A binder for this site had to meet a chemically mixed surface, where a helix bearing both acidic and basic side chains lay beside loops and strands with patches of nonpolar carbon. The problem was to cover those patches while giving the nearby charges acceptable partners. The target was a plasmid stabilization protein from Devosia, possibly a single domain of it, and the binder was an antibody Fv.

Target sequence: MPLKIKRLPLARADRLDIWLHIAADNISAADRLTDRLDEIVHRLSEFPEAGPSRPELGAGIRLYPVDNFLIFYRVAGDAIEIVRILHAARDITPDLLSD

Starting design: VH: EVKLVESEGGLVQPGSSMKFSCTASGFDFELFMMAWVRQVPGKGLEWVANIFVLGDPKDYLDSLKSRFIISRDNAKNILYLQMSSLKSEDTATYYCARQDLSRGMEYWGQGTTLTVSS VL: DIVMTQSQKFMSTSVGDRVSVTCKASQNIDYFVAWYQQKPGQSPKALIYSASYRLSGVPDRFTGSGSGTDFTLTINNVQSEDLAYFCQQYYNLRSTFGGGTKLEIK

Computed backbone of the complex, before any changes:
Amino acid sequence: MPLKIKRLPLARADRLDIWLHIAADNISAADRLTDRLDEIVHRLSEFPEAGPSRPELGAGIRLYPVDNFLIFYRVAGDAIEIVRILHAARDITPDLLSD
Amino acid sequence: EVKLVESEGGLVQPGSSMKFSCTASGFDFELFMMAWVRQVPGKGLEWVANIFVLGDPKDYLDSLKSRFIISRDNAKNILYLQMSSLKSEDTATYYCARQDLSRGMEYWGQGTTLTVSS
Amino acid sequence: DIVMTQSQKFMSTSVGDRVSVTCKASQNIDYFVAWYQQKPGQSPKALIYSASYRLSGVPDRFTGSGSGTDFTLTINNVQSEDLAYFCQQYYNLRSTFGGGTKLEIK
Repeated sequence: MPLKIKRLPLARADRLDIWLHIAADNISAADRLTDRLDEIVHRLSEFPEAGPSRPELGAGIRLYPVDNFLIFYRVAGDAIEIVRILHAARDITPDLLSD
Repeated sequence: EVKLVESEGGLVQPGSSMKFSCTASGFDFELFMMAWVRQVPGKGLEWVANIFVLGDPKDYLDSLKSRFIISRDNAKNILYLQMSSLKSEDTATYYCARQDLSRGMEYWGQGTTLTVSS
Repeated sequence: DIVMTQSQKFMSTSVGDRVSVTCKASQNIDYFVAWYQQKPGQSPKALIYSASYRLSGVPDRFTGSGSGTDFTLTINNVQSEDLAYFCQQYYNLRSTFGGGTKLEIK
């Protein structure tokens, strides 16, 4: 049974920022990437163990790669919480994943 | 530039054991689920096993789970398939593939052939 | 396990034709279907994911359609190297394949 999906405020902002950045050059590519991000979030609600653990970034934190981006998430009760969506080349620290 | 390279195949007798490896390069191996798929000559593709990023969970085709073991070494970027009590029906080309939740199996190795014959 | 059925094992066609390769799932798998091309002696090459989206570098003469249980790969302008096509479900992680459809080019 899939977990409930809870997108934290920063993850929602990240998704918009990604779309805006790419859409400046190619709207169709921006739509396709954000559709794929949404699809992966859904799949992670069904298969939450698919991404590796990163406990050094926060308790219960896992990530899943999508193109040049990383979806950071954790399981909280009966929900999957999408914490951040960040570019893979970015220097990822625990501060970036704090609420 | 994603590259998956299976170890050399071989000819073995029934009842033998064999271990295939698949060396990955061009991507962060530790971030991805992996799978083995086989193809009997002249036949279709048959999913064999998959393994999650930390080495567990694992899953197998039901008929193979008592004889086949999938494993991974994330430090070396290597996927393994240990096969025991081999039978003539295990004769096939074995492929490693990178498994993705949204795209299936976009990247495949070149394949390695196992022949089990008396 | 989810059974993927490609009812046509062989299809006769000619260079330049349009052909449709079909695949039927034993249960609703939404759109979690991939299509692969395989040439003799080579590994499968991914063409389509999510039933209808082409992978990078795949010509637009390949199109995918369908959802639920019925899926189609349409090949426009068939070429002499178009050989075998497989569907795959990845609705679950036991990613089963169809039996394949081989094009016989006249």

All structures and binding outcomes described here came from computation, and none was measured. Antibody residues are marked HC (heavy chain) or LC (light chain) and numbered sequentially along each chain, rather than by an antibody numbering scheme. Each variant was made from the current lead, initially the starting design, and compared with it.

## Variant 1: HC F52->H and LC Y90->N

HC F52, in CDR-H2, lay against target loop residues E49 and A50, while LC Y90, in CDR-L3, made a backbone hydrogen bond with target R43. With the starting design as the baseline, the two replacements raised predicted affinity, and this variant became the current lead.

HC H52 touched only target E49, and LC N90 kept the backbone bond. HC S102 gained a hydrogen bond to target E39, while HC V53 and P57 lost contact with target A50 and E49, respectively. A smaller, more polar ring may have suited the acidic E49, but neither replacement was tested alone.

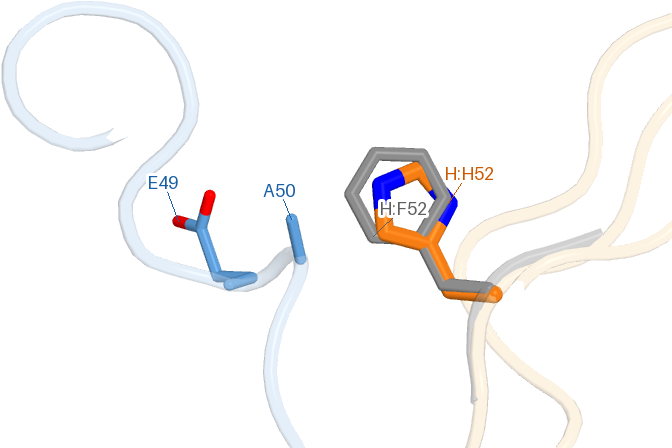
HC F52->H beside target E49 and A50, with the old side chain gray, the new one orange and target residues blue. Throughout, dashed lines are the polar contacts of just the one model drawn; a bond that most other predictions lack is treated as absent in the text.

## Variant 2: HC D100->Y

HC D100, in CDR-H3, formed a salt bridge with target R36 and a hydrogen bond with target Y64. Judged against the current lead, the tyrosine variant's predicted hold on the target was far looser, and it was discarded.

The complex could not be modelled with confidence, so no new contacts could be assigned. A bulky, neutral ring probably made a poor substitute for a short carboxylate that linked the target's helix and strand.

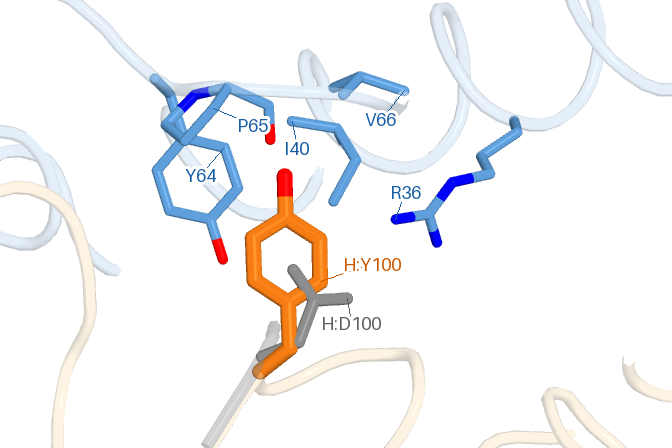
HC D100->Y, laid onto the earlier design's pose, near target R36, I40 and Y64.

## Variant 3: LC Y49->D

The framework residue LC Y49 only grazed target R36 and E39. When aspartate was introduced, the predicted complex was much weaker, and the lead was retained.

No reliable binding geometry emerged. The tyrosine had made so little contact that the new charge was the likelier cause, perhaps through repulsion from target E39.

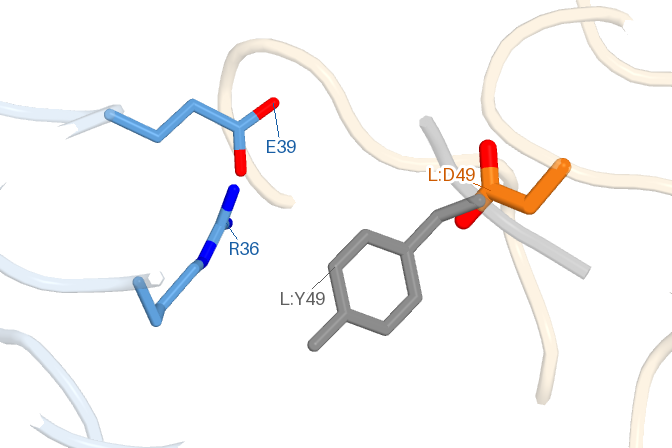
LC Y49->D near target R36 and E39.

## Variant 4: HC S102->G and LC Y53->W

HC S102, in CDR-H3, hydrogen-bonded to target E39 and rested against E39 and I40. LC Y53, in CDR-L2, brushed target D35. Relative to the current lead, the pair sharply lowered predicted affinity and was not kept.

The variant's placement on the target was uncertain. Glycine removed a hydroxyl and may have loosened the loop, while tryptophan added bulk at the rim. Either could have been responsible.

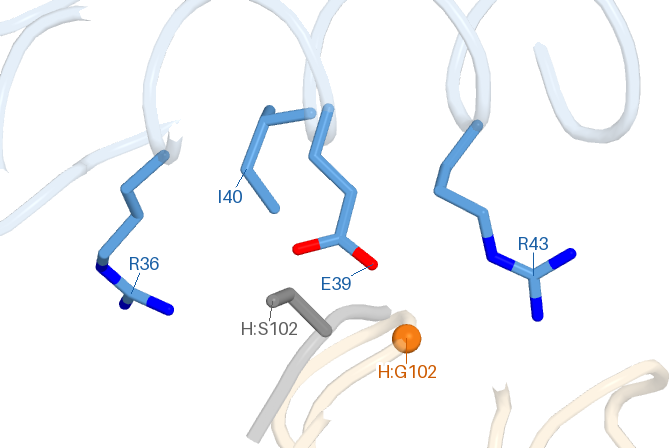
HC S102->G, laid onto the earlier design's pose, near target R36, E39, I40 and R43.

## Variant 5: HC L54->D

HC L54, in CDR-H2, made only glancing contact with target S53. Against the current lead, the aspartate variant's predicted hold was far firmer, and it became the new lead.

HC D54 lay at the margin of target P52, S53 and R62, contacts too faint to explain so large a gain by themselves. Plausibly, a carboxylate suited the nearby hydroxyl and positive charge better than a poorly buried leucine had.

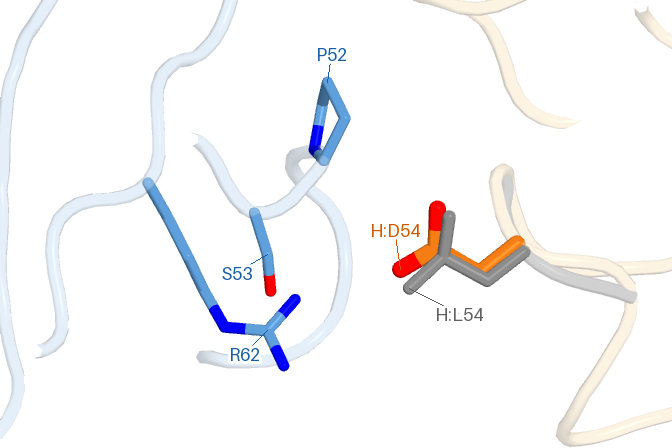
HC L54->D near target P52, S53 and R62.

## Variant 6: HC D54->N and HC S102->R

HC D54 skirted target P52, S53 and R62, while HC S102 hydrogen-bonded to target E39 and touched I40. With both replacements introduced, the modelled complex was much weaker, and the lead stood.

HC N54 hydrogen-bonded to target S53, and HC L31 gained contact with target P52. HC R102 lay against target R36, E39 and I40, bringing its positive charge close to that of R36. HC R103 lost contact with target R36, and LC S50 lost its hydrogen bond to target E39. Repulsion and crowding at the helix, removal of the charge near target R62, or both could have accounted for the loss.

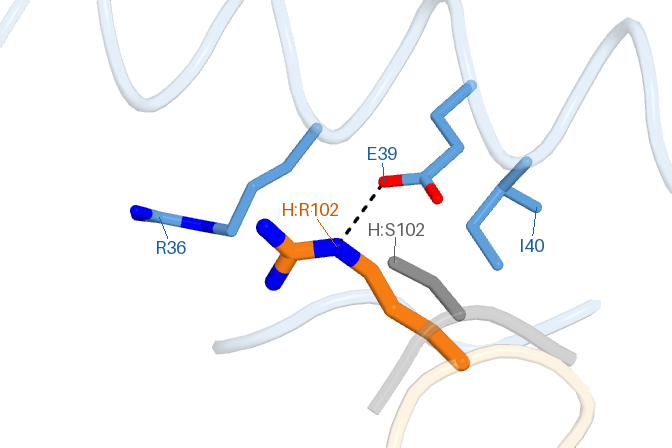
HC S102->R beside target R36, E39 and I40.

## Variant 7: LC F32->Y

LC F32, in CDR-L1, rested against target R43. Tyrosine kept predicted affinity near the lead's baseline and was not adopted.

The ring stayed on target R43, and its hydroxyl added a hydrogen bond to target H42. Such a bond may gain little when it merely replaces bonds to water.

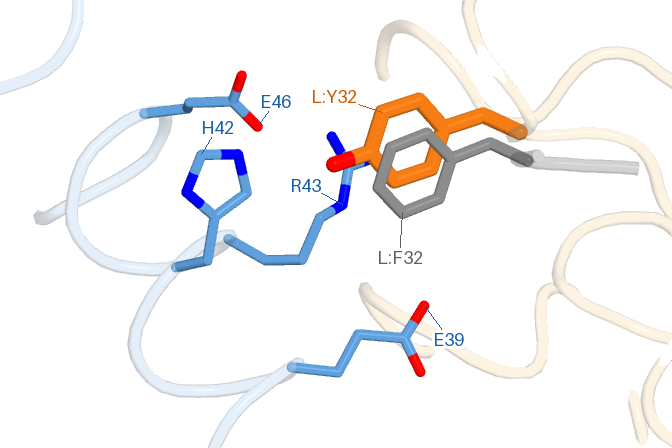
LC F32->Y near target E39, H42 and R43.

## Variant 8: LC Y31->T

LC Y31, also in CDR-L1, lay against target E39. Judged against the current lead, the threonine variant's predicted hold was neither firmer nor looser, so tyrosine remained.

LC T31 made no persistent contact with the target, suggesting that the ring had contributed little.

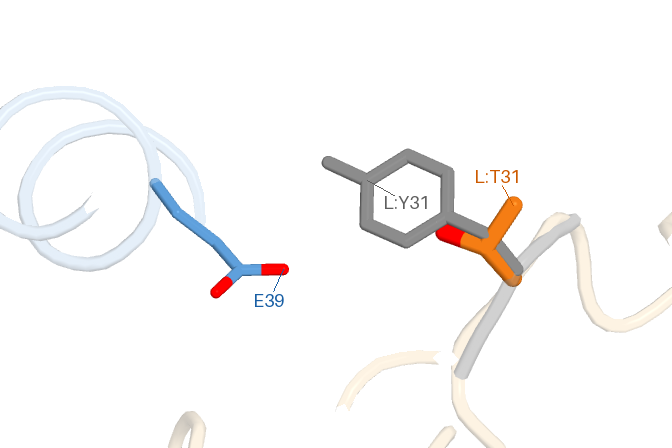
LC Y31->T near target E39.

## Variant 9: HC V53->M

HC V53, in CDR-H2, sat against target loop residues G51 and P52. When methionine was introduced, the predicted complex was far weaker, and the variant was set aside.

HC M53 kept both contacts and also reached target A50 and Y64. However, HC M33 lost contact with target A50, and HC H52 with target E49. The long side chain apparently gained its reach at its neighbors' expense.

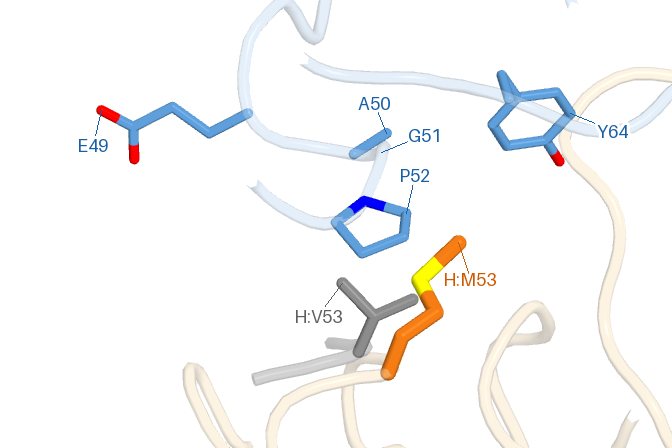
HC V53->M among target A50, G51, P52 and Y64.

## Variant 10: HC L101->R and LC S50->N

HC L101, in CDR-H3, nestled among target R43, L44, F47, A50 and Y64, with backbone hydrogen bonds to R43 and Y64. LC S50, in CDR-L2, hydrogen-bonded to target E39. With the current lead as the baseline, these replacements greatly lowered predicted affinity, and neither was carried forward.

No trustworthy model of the complex resulted. Forcing a charge into a largely nonpolar pocket beside target R43 was a plausible cause, although the asparagine could also have contributed.

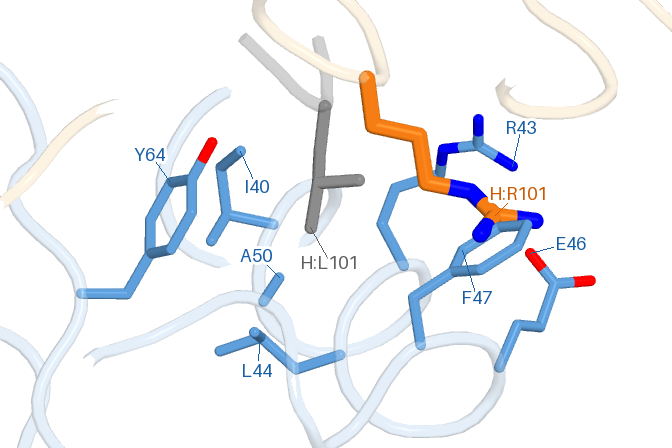
HC L101->R, laid onto the earlier design's pose, among target R43, L44, F47, A50 and Y64.

## Variant 11: HC V53->P

HC V53 still touched target G51 and P52. Compared with the current lead, the proline variant had a firmer predicted hold and took its place.

HC P53 lay against target A50 and P52, and neighboring HC D54 now settled against P52 as well. Methionine had also reached A50, so that contact alone was an unlikely explanation. Proline's compact ring may have stiffened CDR-H2 in a useful shape without crowding adjacent residues.

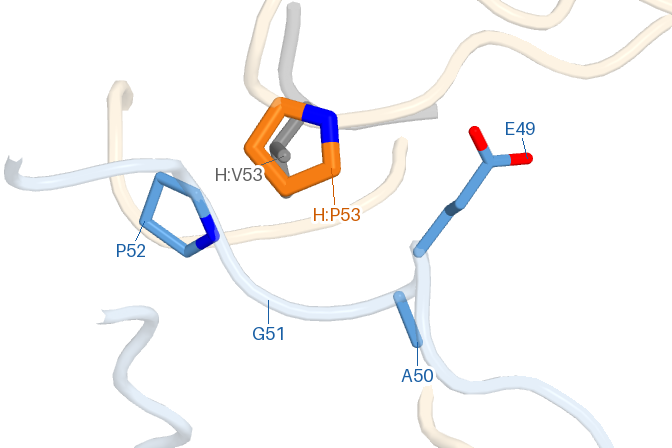
HC V53->P beside target A50, G51 and P52.

## Variant 12: LC Y49->G

LC Y49 remained at the fringe of target R36 and E39. With glycine introduced, the predicted complex was essentially no different, and the lead was unchanged.

LC G49 had no stable target contact. HC H52 took over contact with target A50 from HC M33, while HC S102 gained a hydrogen bond to target R36 and shifted its packing from I40 to E39. Since the ring appeared dispensable, the earlier loss with aspartate probably reflected the added carboxylate.

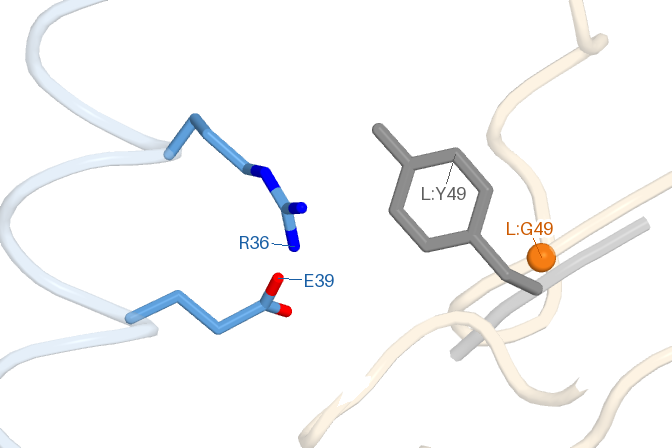
LC Y49->G near target R36 and E39.

## Variant 13: HC R103->F

HC R103, in CDR-H3, lay against target R36, placing two positive charges close together. Phenylalanine left predicted affinity at about the lead's baseline and was not kept.

HC F103 preserved the contact without the like charge. The repulsion may therefore have been mild, or its relief offset by another cost.

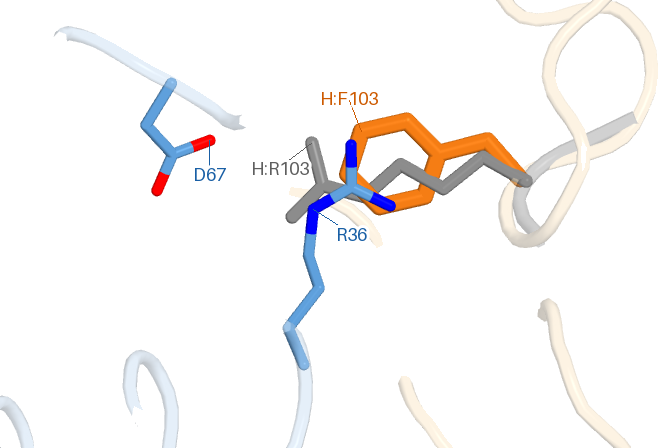
HC R103->F near target R36 and D67.

## Variant 14: LC F32->W

LC F32 still lay on target R43. Judged against the current lead, the tryptophan variant's predicted hold was about as firm, and phenylalanine stayed.

The larger ring touched target E39 as well as R43. All three aromatic residues fared alike here, suggesting that phenylalanine already supplied the useful packing.

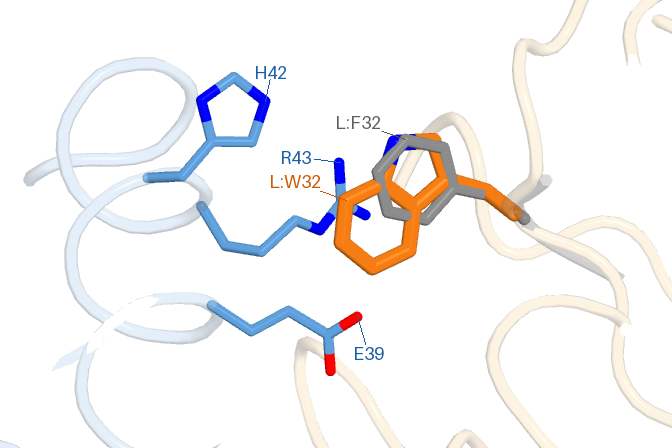
LC F32->W near target E39, H42 and R43.

## Variant 15: LC Y31->K

In the current lead, LC Y31 made only slight contact with target E39. When lysine was introduced, the modelled complex was about as tight as before, and the lead was retained.

LC K31 formed a salt bridge with target E39. The attraction may have been cancelled by the cost of ordering a flexible side chain and stripping water from both charges.

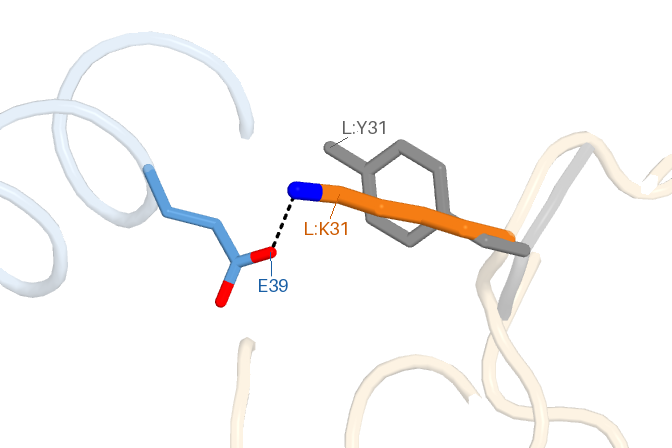
LC Y31->K near target E39.

## The resulting design

Variant 11 was the best overall, with far stronger predicted binding than the starting design. It carried HC F52->H, V53->P and L54->D, together with LC Y90->N.

Final design: VH: EVKLVESEGGLVQPGSSMKFSCTASGFDFELFMMAWVRQVPGKGLEWVANIHPDGDPKDYLDSLKSRFIISRDNAKNILYLQMSSLKSEDTATYYCARQDLSRGMEYWGQGTTLTVSS VL: DIVMTQSQKFMSTSVGDRVSVTCKASQNIDYFVAWYQQKPGQSPKALIYSASYRLSGVPDRFTGSGSGTDFTLTINNVQSEDLAYFCQQNYNLRSTFGGGTKLEIK

Its interface was modelled with confidence. HC D54 here formed a salt bridge with target R62 and hydrogen bonds to the backbone and side chain of target S53, supporting the earlier inference about that replacement.

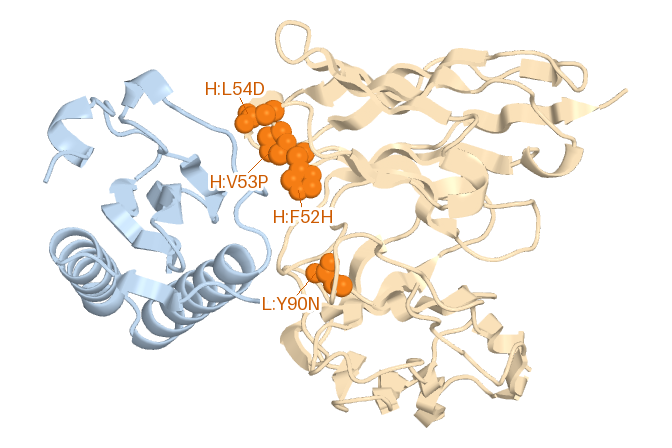
The final complex, with the target pale blue, the binder pale orange and side chains differing from the start shown as orange spheres.

The predictions favored a CDR-H3 anchor with aspartate at HC 100 to pair with target R36 and Y64, leucine at HC 101 to fill the pocket around target L44 and F47, and a small hydroxyl at HC 102 facing target E39. Evidence for the last two came from contacts and paired replacements only. In CDR-H2, they favored compact proline at HC 53 against target A50 and P52, and a carboxylate at HC 54 beside target S53 and R62. HC H52 and LC N90 were favored as a pair. Around this core, HC L31 and F32 covered target P65, LC L93 met target F47, and any of the aromatic rings tried at LC 32 served against target R43.

The predictions argued against tyrosine at HC 100, a long side chain at HC 53, an acid at LC 49 and, less certainly, arginine at HC 101 or 102. Extra contacts from LC 31 and 32 brought no predicted gain, nor did removing the charge at HC 103. The clearest predicted rewards came from matching shape and charge to the target loop from E49 to S53 and the adjacent R62.